Biochemist: What surface of the target does this antibody Fv cover?

Structural biologist: It spans a helix bearing an aspartate and two tyrosines, a neighbouring hydrophobic stretch of strands, and a basic rim. The target is a helix-turn-helix domain-containing protein from Actinomycetes. All structures here are predicted, and the binding outcomes are computed from them, not measured.

Biochemist: The target sequence is: MSEAADRNPRVRLTSSSETGRAALATTDAAYYIGLAPATLKKWRVTGDGPPYVKIGTRIVYLVEDLHAWLLAHRIK

The starting Fv is: VH: QVQLQQSGPELVRPGVSVKISCKGSGYNFDYSLMHWVKQSHAKSLEWIGVFNVFNSRPNYNQKFKGRATMTVDKSSSTAYMELARLTSEDSAIYYCARPNLEGIGEPALSYWGQGTSVTVSS VL: DIVLTQSPASLAVSLGQRATISCRASESVNDGDDDELNWFQQKPGQPPKLLISAASDLASGVPARFIGSGSGTDFSLNIHPVEEDDTAMYFCQQSLQYPYTFGGGTKLEIK

Predicted starting complex, target first:
């Protein structure tokens, strides 16, 4: 488990139960939800935005979390 | 298991279009991205663009904008890339590729189709 | 566009020795958290195969003798010890921004 998960509630811990779940790196993730990569990067610092997973040094976003985040921010 | 199966080789004359298919299986196609990459005779690789299957939006490399058209058919889990007004410079192998959507830790382009050879000859 | 320059264009390495392939980016590929630089291997008649992501993270099923290193604009792929199965083309690729771009490739041969 990454120490980053203990410091930032938006960081999800990786486990074997998440095998087979879709993940995107920052640029693809931002594009997937219609945002600039800089926006996701800024939100990692501010604690806003969708949850992400840290694997070693790499940052990834689970597609299911991107979806849940979009739905939670739908107006109407 | 994730598979990307592309359509077969194309031999075409200059000035026509070619449409390449890429059928995705073994994953949730509707919640995915599909990238397209050209590999020319000199083995150089060029990114053509990415299609966001979730919202049906393409993003094209400027070099291919206006000639390349990426689409999907969700009912058959198939992505398409059409390249218009072909010249001999377009003779290449064309790949579909996707980010790793099946395991955390491999988010780069981990899955590639087998490639579709396009030959443009007079 | 971020230009990636690989060197050398080709190299021949004796079995068991070290092969070193360099990739230089025209601007930093670090997004503030990680370096978005990937390495691919391509054997004749096959699509590219991911070896390394994020400069140094080994892809699943790739032998530990492939070592990626570097940061910012300067990266390298080291293969040690080189085995016969390593005869291939090698490409670096940046995923910091669209358009994604690739290095020109390095041909590795076992002599």
């Amino acid at each position: 488990m990454s120490e980053a998960a203990d410091r930032n509630p938006r960081v999800r811990l990786t486990s074997s139960s998440e095998t087979g779940r879709a993940a995107l790196a920052t640029t693809d993730a931002a594009y997937y939800i219609g945002l600039a990569p800089a926006t996701l990067k800024k939100w990692r610092v501010t604690g806003d935005g969708p949850p992400y997973v840290k694997i070693g040094t790499r940052i990834v976003y689970l597609v299911e979390d991107l979806h849940a985040w979009l739905l939670a921010h739908r107006i109407k | 298991q994730v598979q990307l199966q592309q359509s077969g080789p194309e031999l075409v004359r200059p000035g026509v279009s070619v449409k390449i298919s890429c059928k995705g299986s073994g994953y949730n196609f509707d919640y995915s991205l599909m990238h397209w990459v050209k590999q020319s005779h000199a083995k150089s690789l060029e990114w053509i663009g990415v299609f966001n299957v979730f919202n049906s939006r393409p993003n094209y490399n400027q070099k291919f904008k206006g000639r390349a058209t990426m689409t999907v058919d969700k009912s058959s889990s198939t992505a398409y890339m059409e390249l218009a007004r072909l010249t001999s410079e377009d003779s290449a192998i064309y790949y579909c590729a996707r980010p790793n959507l099946e395991g955390i830790g491999e988010p780069a382009l981990s899955y590639w189709g087998q490639g579709t050879s396009v030959t443009v000859s007079s | 566009d971020i230009v990636l320059t690989q060197s050398p264009a080709s190299l021949a390495v004796s079995l068991g020795q070290r092969a070193t392939i360099s990739c230089r980016a025209s601007e930093s590929v670090n997004d503030g958290d990680d370096d978005e630089l990937n390495w691919f291997q391509q054997k004749p008649g096959q699509p590219p195969k991911l070896l390394i992501s994020a400069a140094s993270d080994l892809a699943s099923g790739v032998p530990a003798r492939f070592i990626g290193s570097g940061s910012g604009t300067d990266f390298s792929l080291n293969i040690h010890p080189v085995e016969e199965d390593d005869t291939a083309m090698y490409f670096c690729q940046q995923s910091l921004q669209y358009p994604y771009t690739f290095g020109g490739g390095t041909k590795l041969e076992i002599k």

Numbering runs sequentially along each chain, without an antibody scheme. We mark antibody residues as heavy-chain or light-chain; the rest are the target's.

Give me a call on light-chain p.Leu96Glu, where the leucine's backbone hydrogen-bonds to Thr27: keep, cut, or indifferent?

Structural biologist: Keep; predicted binding improves, making this the current lead. Glutamate retains the backbone bond and adds a salt bridge to Lys41, probably exploiting a charge that leucine cannot pair with.

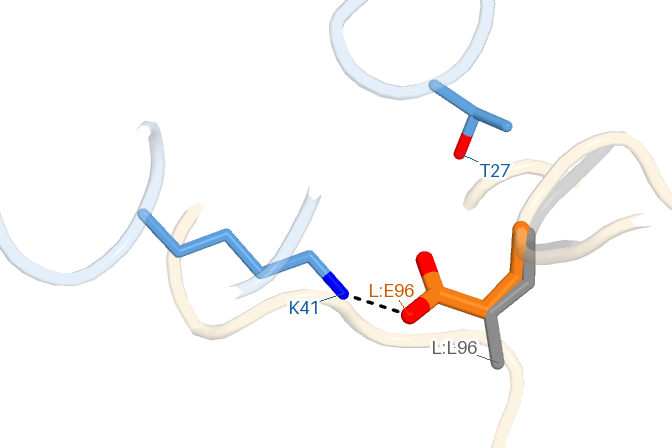
Light-chain p.Leu96Glu beside Thr27 and Lys41, with the old side chain gray, the new one orange and target residues blue. These views use one predicted model apiece and draw its polar contacts as dashes; a bond that most other predictions lack is treated as absent in the text.

Biochemist: Is predicted binding preserved with heavy-chain p.Leu33Ile + p.Val50Ile + p.Arg57His? The leucine rests against Leu24, Asp28, Tyr31 and Tyr32; the other two contact Tyr31.

Structural biologist: No, it's predicted to fall. Heavy-chain Ile33 no longer meets Tyr31, while the other two keep their backbone bonds to it. Isoleucine's earlier branching may fit poorly, but none of these mutations is tested alone.

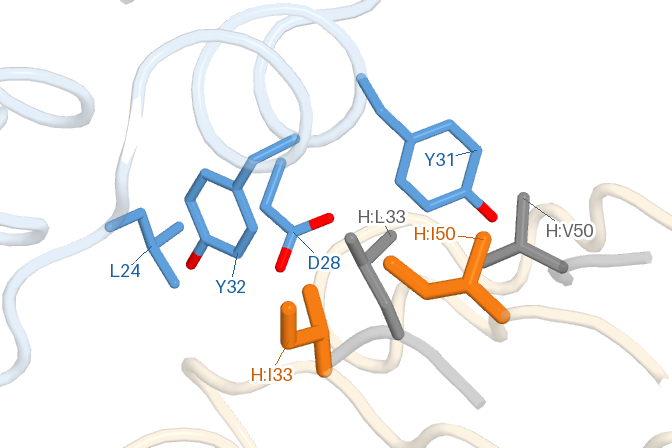
Heavy-chain p.Leu33Ile + p.Val50Ile with target Leu24, Asp28, Tyr31 and Tyr32.

Biochemist: Would heavy-chain p.Asn52Lys + p.Glu106Arg + p.Pro107Ser with light-chain p.Tyr100Lys be predicted to bind better or worse than the current lead?

Structural biologist: The asparagine bonds to the backbone of Tyr31 and Tyr32, and the glutamate grazes Arg58. The proline sits on Leu24, Ala25, Arg58 and Val60, and the tyrosine bonds to Asp28. The candidate is predicted to bind far worse. No reliable arrangement emerges, so its contacts are unknown. Disturbing several anchors while adding positive charge near a basic rim is a plausible cause.

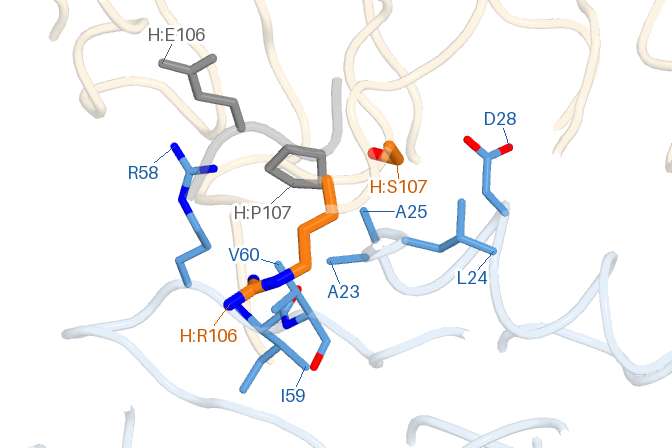
Heavy-chain p.Pro107Ser + p.Glu106Arg, overlaid on the earlier design's pose, near target Leu24, Ala25, Arg58 and Val60.

Biochemist: Is heavy-chain p.Tyr31Glu + p.Asn55Arg + p.Leu101Met with light-chain p.Asp33Gly expected to hold on more tightly? In order, the old residues lean on His67, brush Tyr32, touch Ala22, and pair with Arg44 beside Ile59.

Structural biologist: Seemingly yes, by prediction, and all four carry forward. Heavy-chain Glu31 stays against His67, heavy-chain Arg55 reaches Ile33 and Gly34, and heavy-chain Met101 settles on Leu24. Light-chain Gly33 gives up the salt bridge. The new packing may outweigh that loss, though the credit can't be divided.

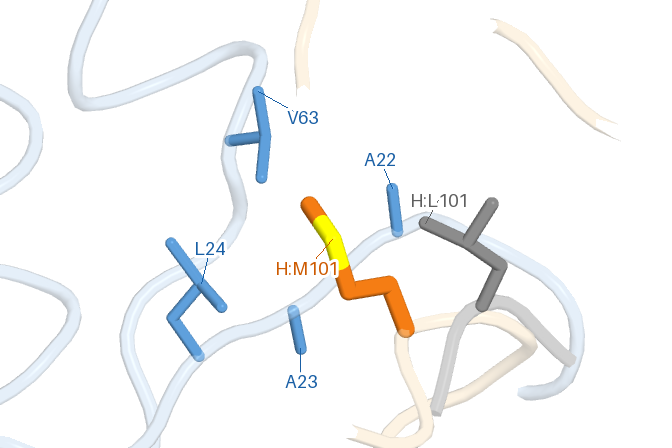
Heavy-chain p.Leu101Met with target Ala22, Ala23, Leu24 and Val63.

Biochemist: Is heavy-chain p.Pro58Thr + p.Glu106Asp with light-chain p.Tyr100His predicted to bind worse? The proline and glutamate only skim Tyr31 and Arg58, respectively; the tyrosine hydrogen-bonds to Asp28.

Structural biologist: Yes, far worse in the model. Heavy-chain Thr58 gains a backbone bond to Tyr31, but light-chain His100 scarcely reaches Asp28, which also loses its bond from heavy-chain His35. Leaving a covered carboxylate short of partners is probably costly.

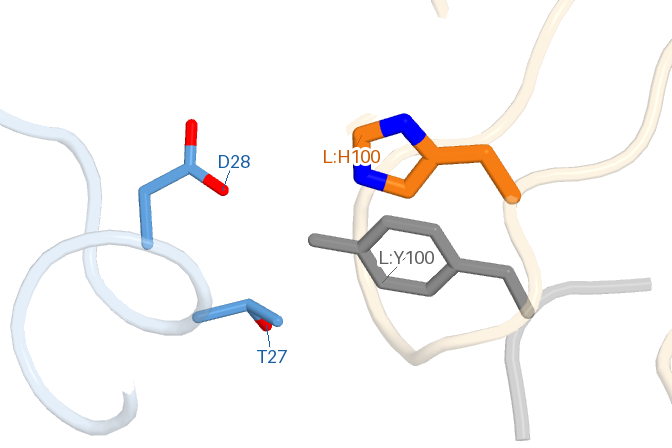
Light-chain p.Tyr100His beside target Thr27 and Asp28.

Biochemist: Keep, cut, or indifferent on heavy-chain p.Pro99Leu + p.Gly105Ile with light-chain p.Glu36Gln? The proline lies against Leu24, the glycine grazes Arg58, and the glutamate grazes Ala25.

Structural biologist: Keep; computed binding improves, and this becomes the current lead. Heavy-chain Leu99 now rests on Asp28, while the other two remain marginal contacts. Heavy-chain Met101 adds Ala22 and heavy-chain Asn52 adds a backbone bond to Tyr31, although heavy-chain His35 releases Asp28. The loops may simply seat better together.

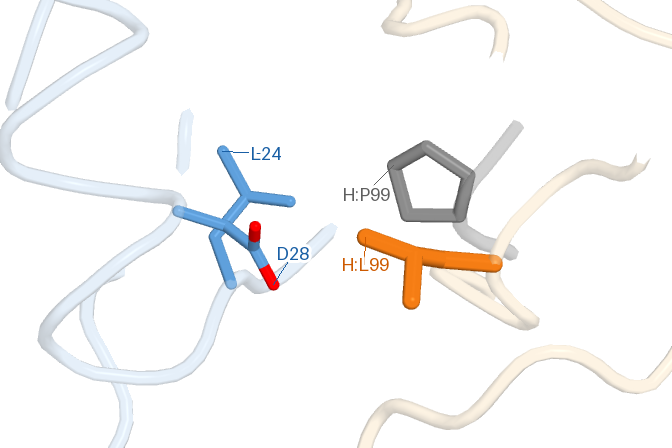
Heavy-chain p.Pro99Leu with target Leu24 and Asp28.

Biochemist: Is modelled binding preserved with heavy-chain p.Asn52Leu + p.Arg57Ile + p.Pro107Ile and light-chain p.Asp31Tyr?

Structural biologist: The asparagine and arginine bond to Tyr31, the proline covers Leu24, Ala25 and Val60, and the aspartate bonds to Thr26 and Arg44. No, predicted binding drops sharply. Heavy-chain Leu52 touches Tyr31 and Tyr32 but cannot bond to their backbone. Heavy-chain Ile107 trades Ala25 for Ala23, and light-chain Tyr31 merely leans on Lys41. Exchanging hydrogen bonds for bulk probably hurts.

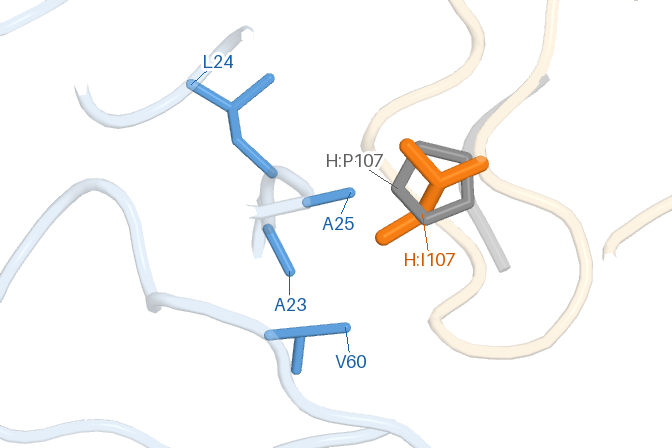
Heavy-chain p.Pro107Ile, with the old binder overlaid on the new pose, near target Ala23, Leu24, Ala25 and Val60.

Biochemist: Would heavy-chain p.Pro58Phe be expected to bind better or worse? That CDR-H2 proline hardly meets Tyr31.

Structural biologist: Worse than the current lead, the prediction says. The phenylalanine's backbone bonds to Tyr31, but heavy-chain Val50 and heavy-chain Asn52 lose their own backbone bonds to it. Proline may hold this loop in shape; the threonine candidate also loses the heavy-chain Val50 bond.

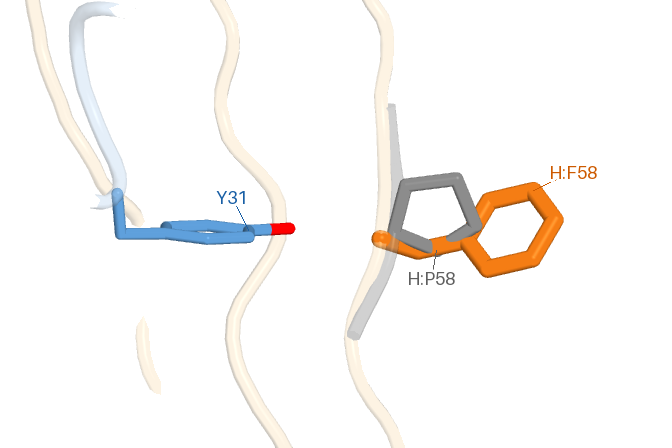
Heavy-chain p.Pro58Phe beside target Tyr31.

Biochemist: Is heavy-chain p.Gly103Ser + p.Pro107Val with light-chain p.Gln97Glu predicted to hold on more tightly? The glycine skims Glu18, Arg21 and Ala23, the proline covers Leu24, Ala25 and Val60, and the glutamine brushes Thr27.

Structural biologist: Seemingly not; its modelled grip stays similar, so the current lead stands. The serine finds no lasting contact, the valine sits on Ala23 and Leu24, and the glutamate stays peripheral. A compact hydrophobe may substitute tolerably for proline, or a new salt bridge from light-chain Asp34 to Arg58 may compensate.

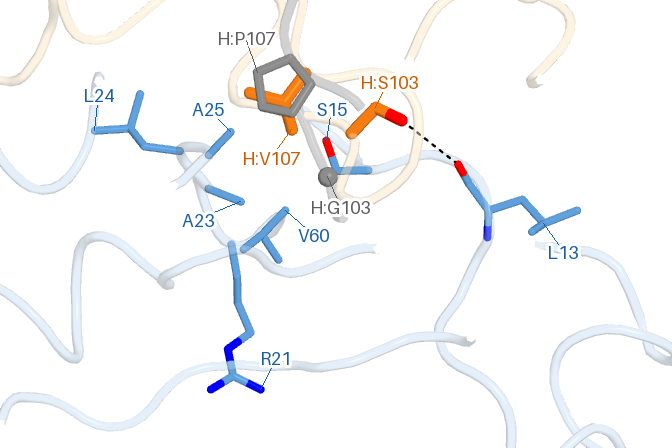
Heavy-chain p.Pro107Val + p.Gly103Ser near target Arg21, Ala23, Leu24, Ala25 and Val60.

Biochemist: Is heavy-chain p.Ser32Gly with light-chain p.Asp31Thr + p.Gly33Ser + p.Asp34Asn predicted to bind worse?

Structural biologist: The serine grazes Tyr32, and the glycine grazes Thr57 and Ile59. Light-chain Asp31 bonds to Thr26 and Arg44, and light-chain Asp34 to Thr57. Yes, it's expected to bind much worse. Light-chain Ser33 packs against Ile59 and light-chain Asn34 keeps Thr57, but light-chain Thr31 loses both bonds. Removing two acids from CDR-L1 probably also spoils its match to the basic rim.

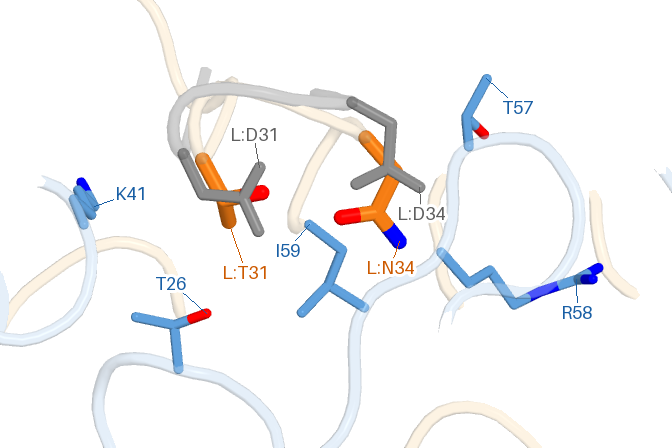
Light-chain p.Asp31Thr + p.Asp34Asn with target Thr26, Lys41, Thr57, Arg58 and Ile59.

Biochemist: Is the Fv expected to attach better after heavy-chain p.Tyr27Val + p.Phe51Met + p.Phe54Glu + p.Glu106Trp?

Structural biologist: The first two positions make little or no contact. Heavy-chain Phe54 nestles among Tyr32, His67 and Leu70, and heavy-chain Glu106 pairs with Arg58 in the current lead. No, it's predicted to attach far less well. The new glutamate hydrogen-bonds to Tyr32 and His67, and the tryptophan lies against Arg58. Those contacts seem poor replacements for aromatic packing and a salt bridge.

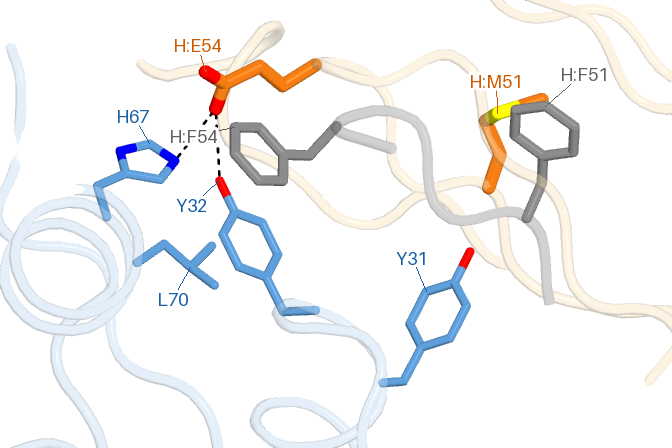
Heavy-chain p.Phe54Glu + p.Phe51Met with target Tyr31, Tyr32, His67 and Leu70.

Biochemist: What's your call on heavy-chain p.His35Asn + p.Met101Trp with light-chain p.Gln97Glu? The histidine and glutamine skim Asp28 and Thr27, respectively; the methionine covers Ala22 and Leu24 and shares a backbone bond with Ala23.

Structural biologist: Cut; predicted binding worsens. The asparagine has no stable contact and the glutamate still skims Thr27. The tryptophan lies along Gly20, Arg21 and Ala22, abandoning Leu24 and the Ala23 bond. Its ring may be too bulky for methionine's niche.

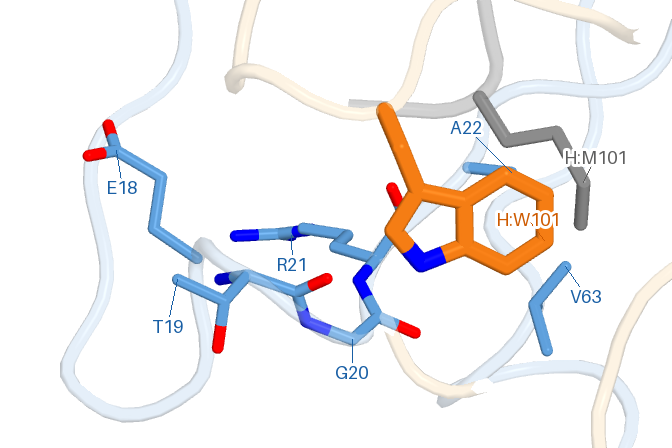
Heavy-chain p.Met101Trp, with the old binder overlaid on the new pose, near target Gly20, Arg21 and Ala22.

Biochemist: Is computed binding preserved with light-chain p.Gly32Pro? The glycine lightly touches Arg44 and Ile59.

Structural biologist: No, it's reduced in the prediction. Proline makes no persistent contact, and its neighbours rearrange: light-chain Asp34 lets go of Thr57, while light-chain Asp31 swaps its backbone bond to Arg44 for a salt bridge. Proline's restricted backbone probably distorts the loop.

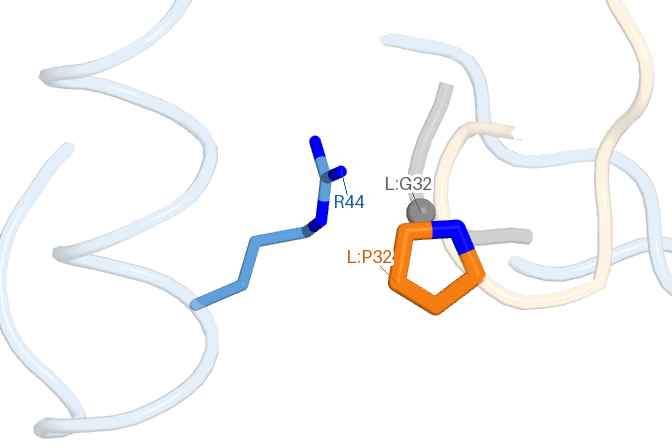
Light-chain p.Gly32Pro beside target Arg44.

Biochemist: Would light-chain p.Gly32Ser, at that same glycine near Arg44 and Ile59, be predicted to bind better or worse?

Structural biologist: Neither; computed binding is about the same, and glycine stays. Serine hydrogen-bonds to Arg44, but CDR-H3 loses contacts with Ala23 and Val60, perhaps cancelling the gain. The position seems to tolerate a small residue that leaves the backbone flexible.

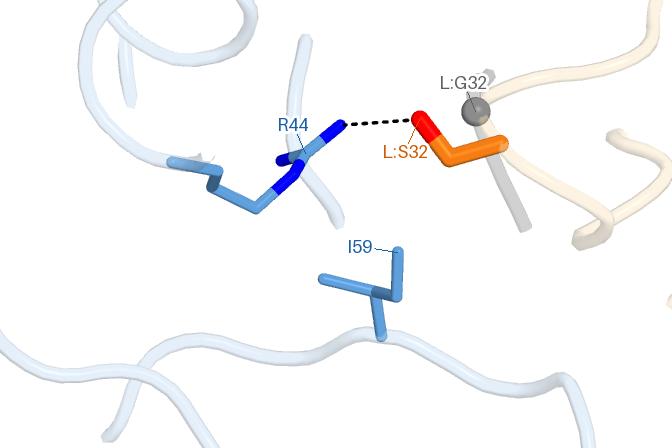
Light-chain p.Gly32Ser with target Arg44 and Ile59.

Biochemist: Is heavy-chain p.Leu33Asn + p.Pro107Ile with light-chain p.Asp31Tyr expected to hold on more tightly? The leucine contacts Asp28, Tyr31 and Tyr32, the proline covers the Leu24 patch, and the aspartate bonds to Thr26 and Arg44.

Structural biologist: Seemingly not; its predicted grip loosens greatly. The Fv can't be placed with confidence, so there are no new contacts to explain this. Three separate footholds change at once, which may be too much to absorb.

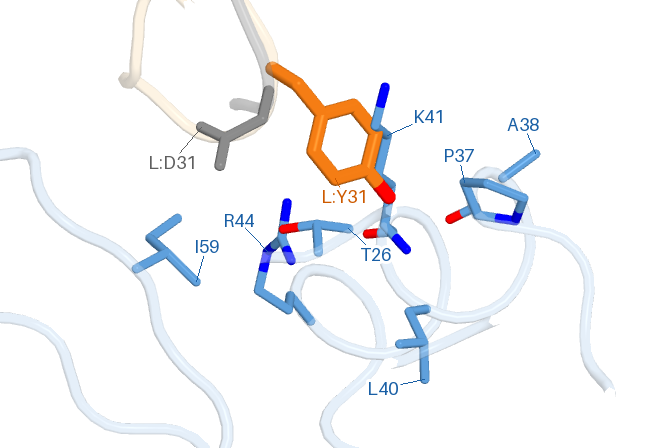
Light-chain p.Asp31Tyr, overlaid on the earlier design's pose, near target Thr26, Lys41 and Arg44.

Biochemist: Is heavy-chain p.Asn52Gly + p.Pro107Gly with light-chain p.Glu96Leu expected to bind worse? The asparagine holds Tyr31 and Tyr32, the proline covers the Leu24 patch, and the glutamate pairs with Lys41.

Structural biologist: Yes, far worse by prediction. Both glycines lose nearly all contact, and leucine keeps only its backbone bond to Thr27. The reversion removes a salt bridge that looks useful on its own, and the missing side chains probably compound the loss.

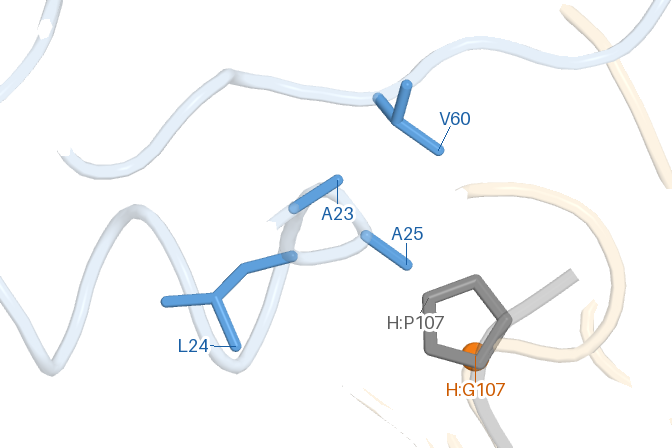
Heavy-chain p.Pro107Gly with target Ala23, Leu24, Ala25 and Val60.

Biochemist: Which design comes out best overall?

Structural biologist: The one carrying heavy-chain p.Tyr31Glu + p.Asn55Arg + p.Pro99Leu + p.Leu101Met + p.Gly105Ile and light-chain p.Asp33Gly + p.Glu36Gln + p.Leu96Glu. It is predicted to bind far better than the start, with a confidently modelled interface.

Its sequence is: VH: QVQLQQSGPELVRPGVSVKISCKGSGYNFDESLMHWVKQSHAKSLEWIGVFNVFRSRPNYNQKFKGRATMTVDKSSSTAYMELARLTSEDSAIYYCARLNMEGIIEPALSYWGQGTSVTVSS VL: DIVLTQSPASLAVSLGQRATISCRASESVNDGGDDQLNWFQQKPGQPPKLLISAASDLASGVPARFIGSGSGTDFSLNIHPVEEDDTAMYFCQQSEQYPYTFGGGTKLEIK

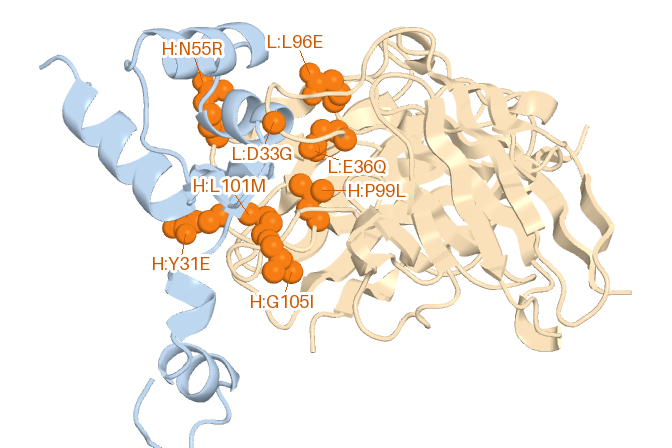
The whole final complex, with the target pale blue, the binder pale orange and side chains that differ from the start as orange spheres.

Biochemist: So what does this target want from a binder?

Structural biologist: Around Tyr31 and Tyr32, the predictions favor hydrophobic heavy-chain Leu33, aromatic heavy-chain Phe54 and the hydrogen-bonding amide of heavy-chain Asn52. Asp28 is best served by hydroxyls from light-chain Tyr98 and light-chain Tyr100. The Leu24 patch suits flexible or compact nonpolar residues, such as heavy-chain Met101 and heavy-chain Pro107. The basic rim favors acids: light-chain Glu96 at Lys41, the only gain traced to a single mutation, light-chain Asp31 near Arg44, and heavy-chain Glu106 and light-chain Asp57 at Arg58.

The predictions disfavor stripping those acids, shortening the aromatic anchors or crowding the patch with tryptophan, though that evidence comes from combined mutations. They also favor preserving loop shape where contact is slight, so retain heavy-chain Pro58 and avoid proline at light-chain position 32.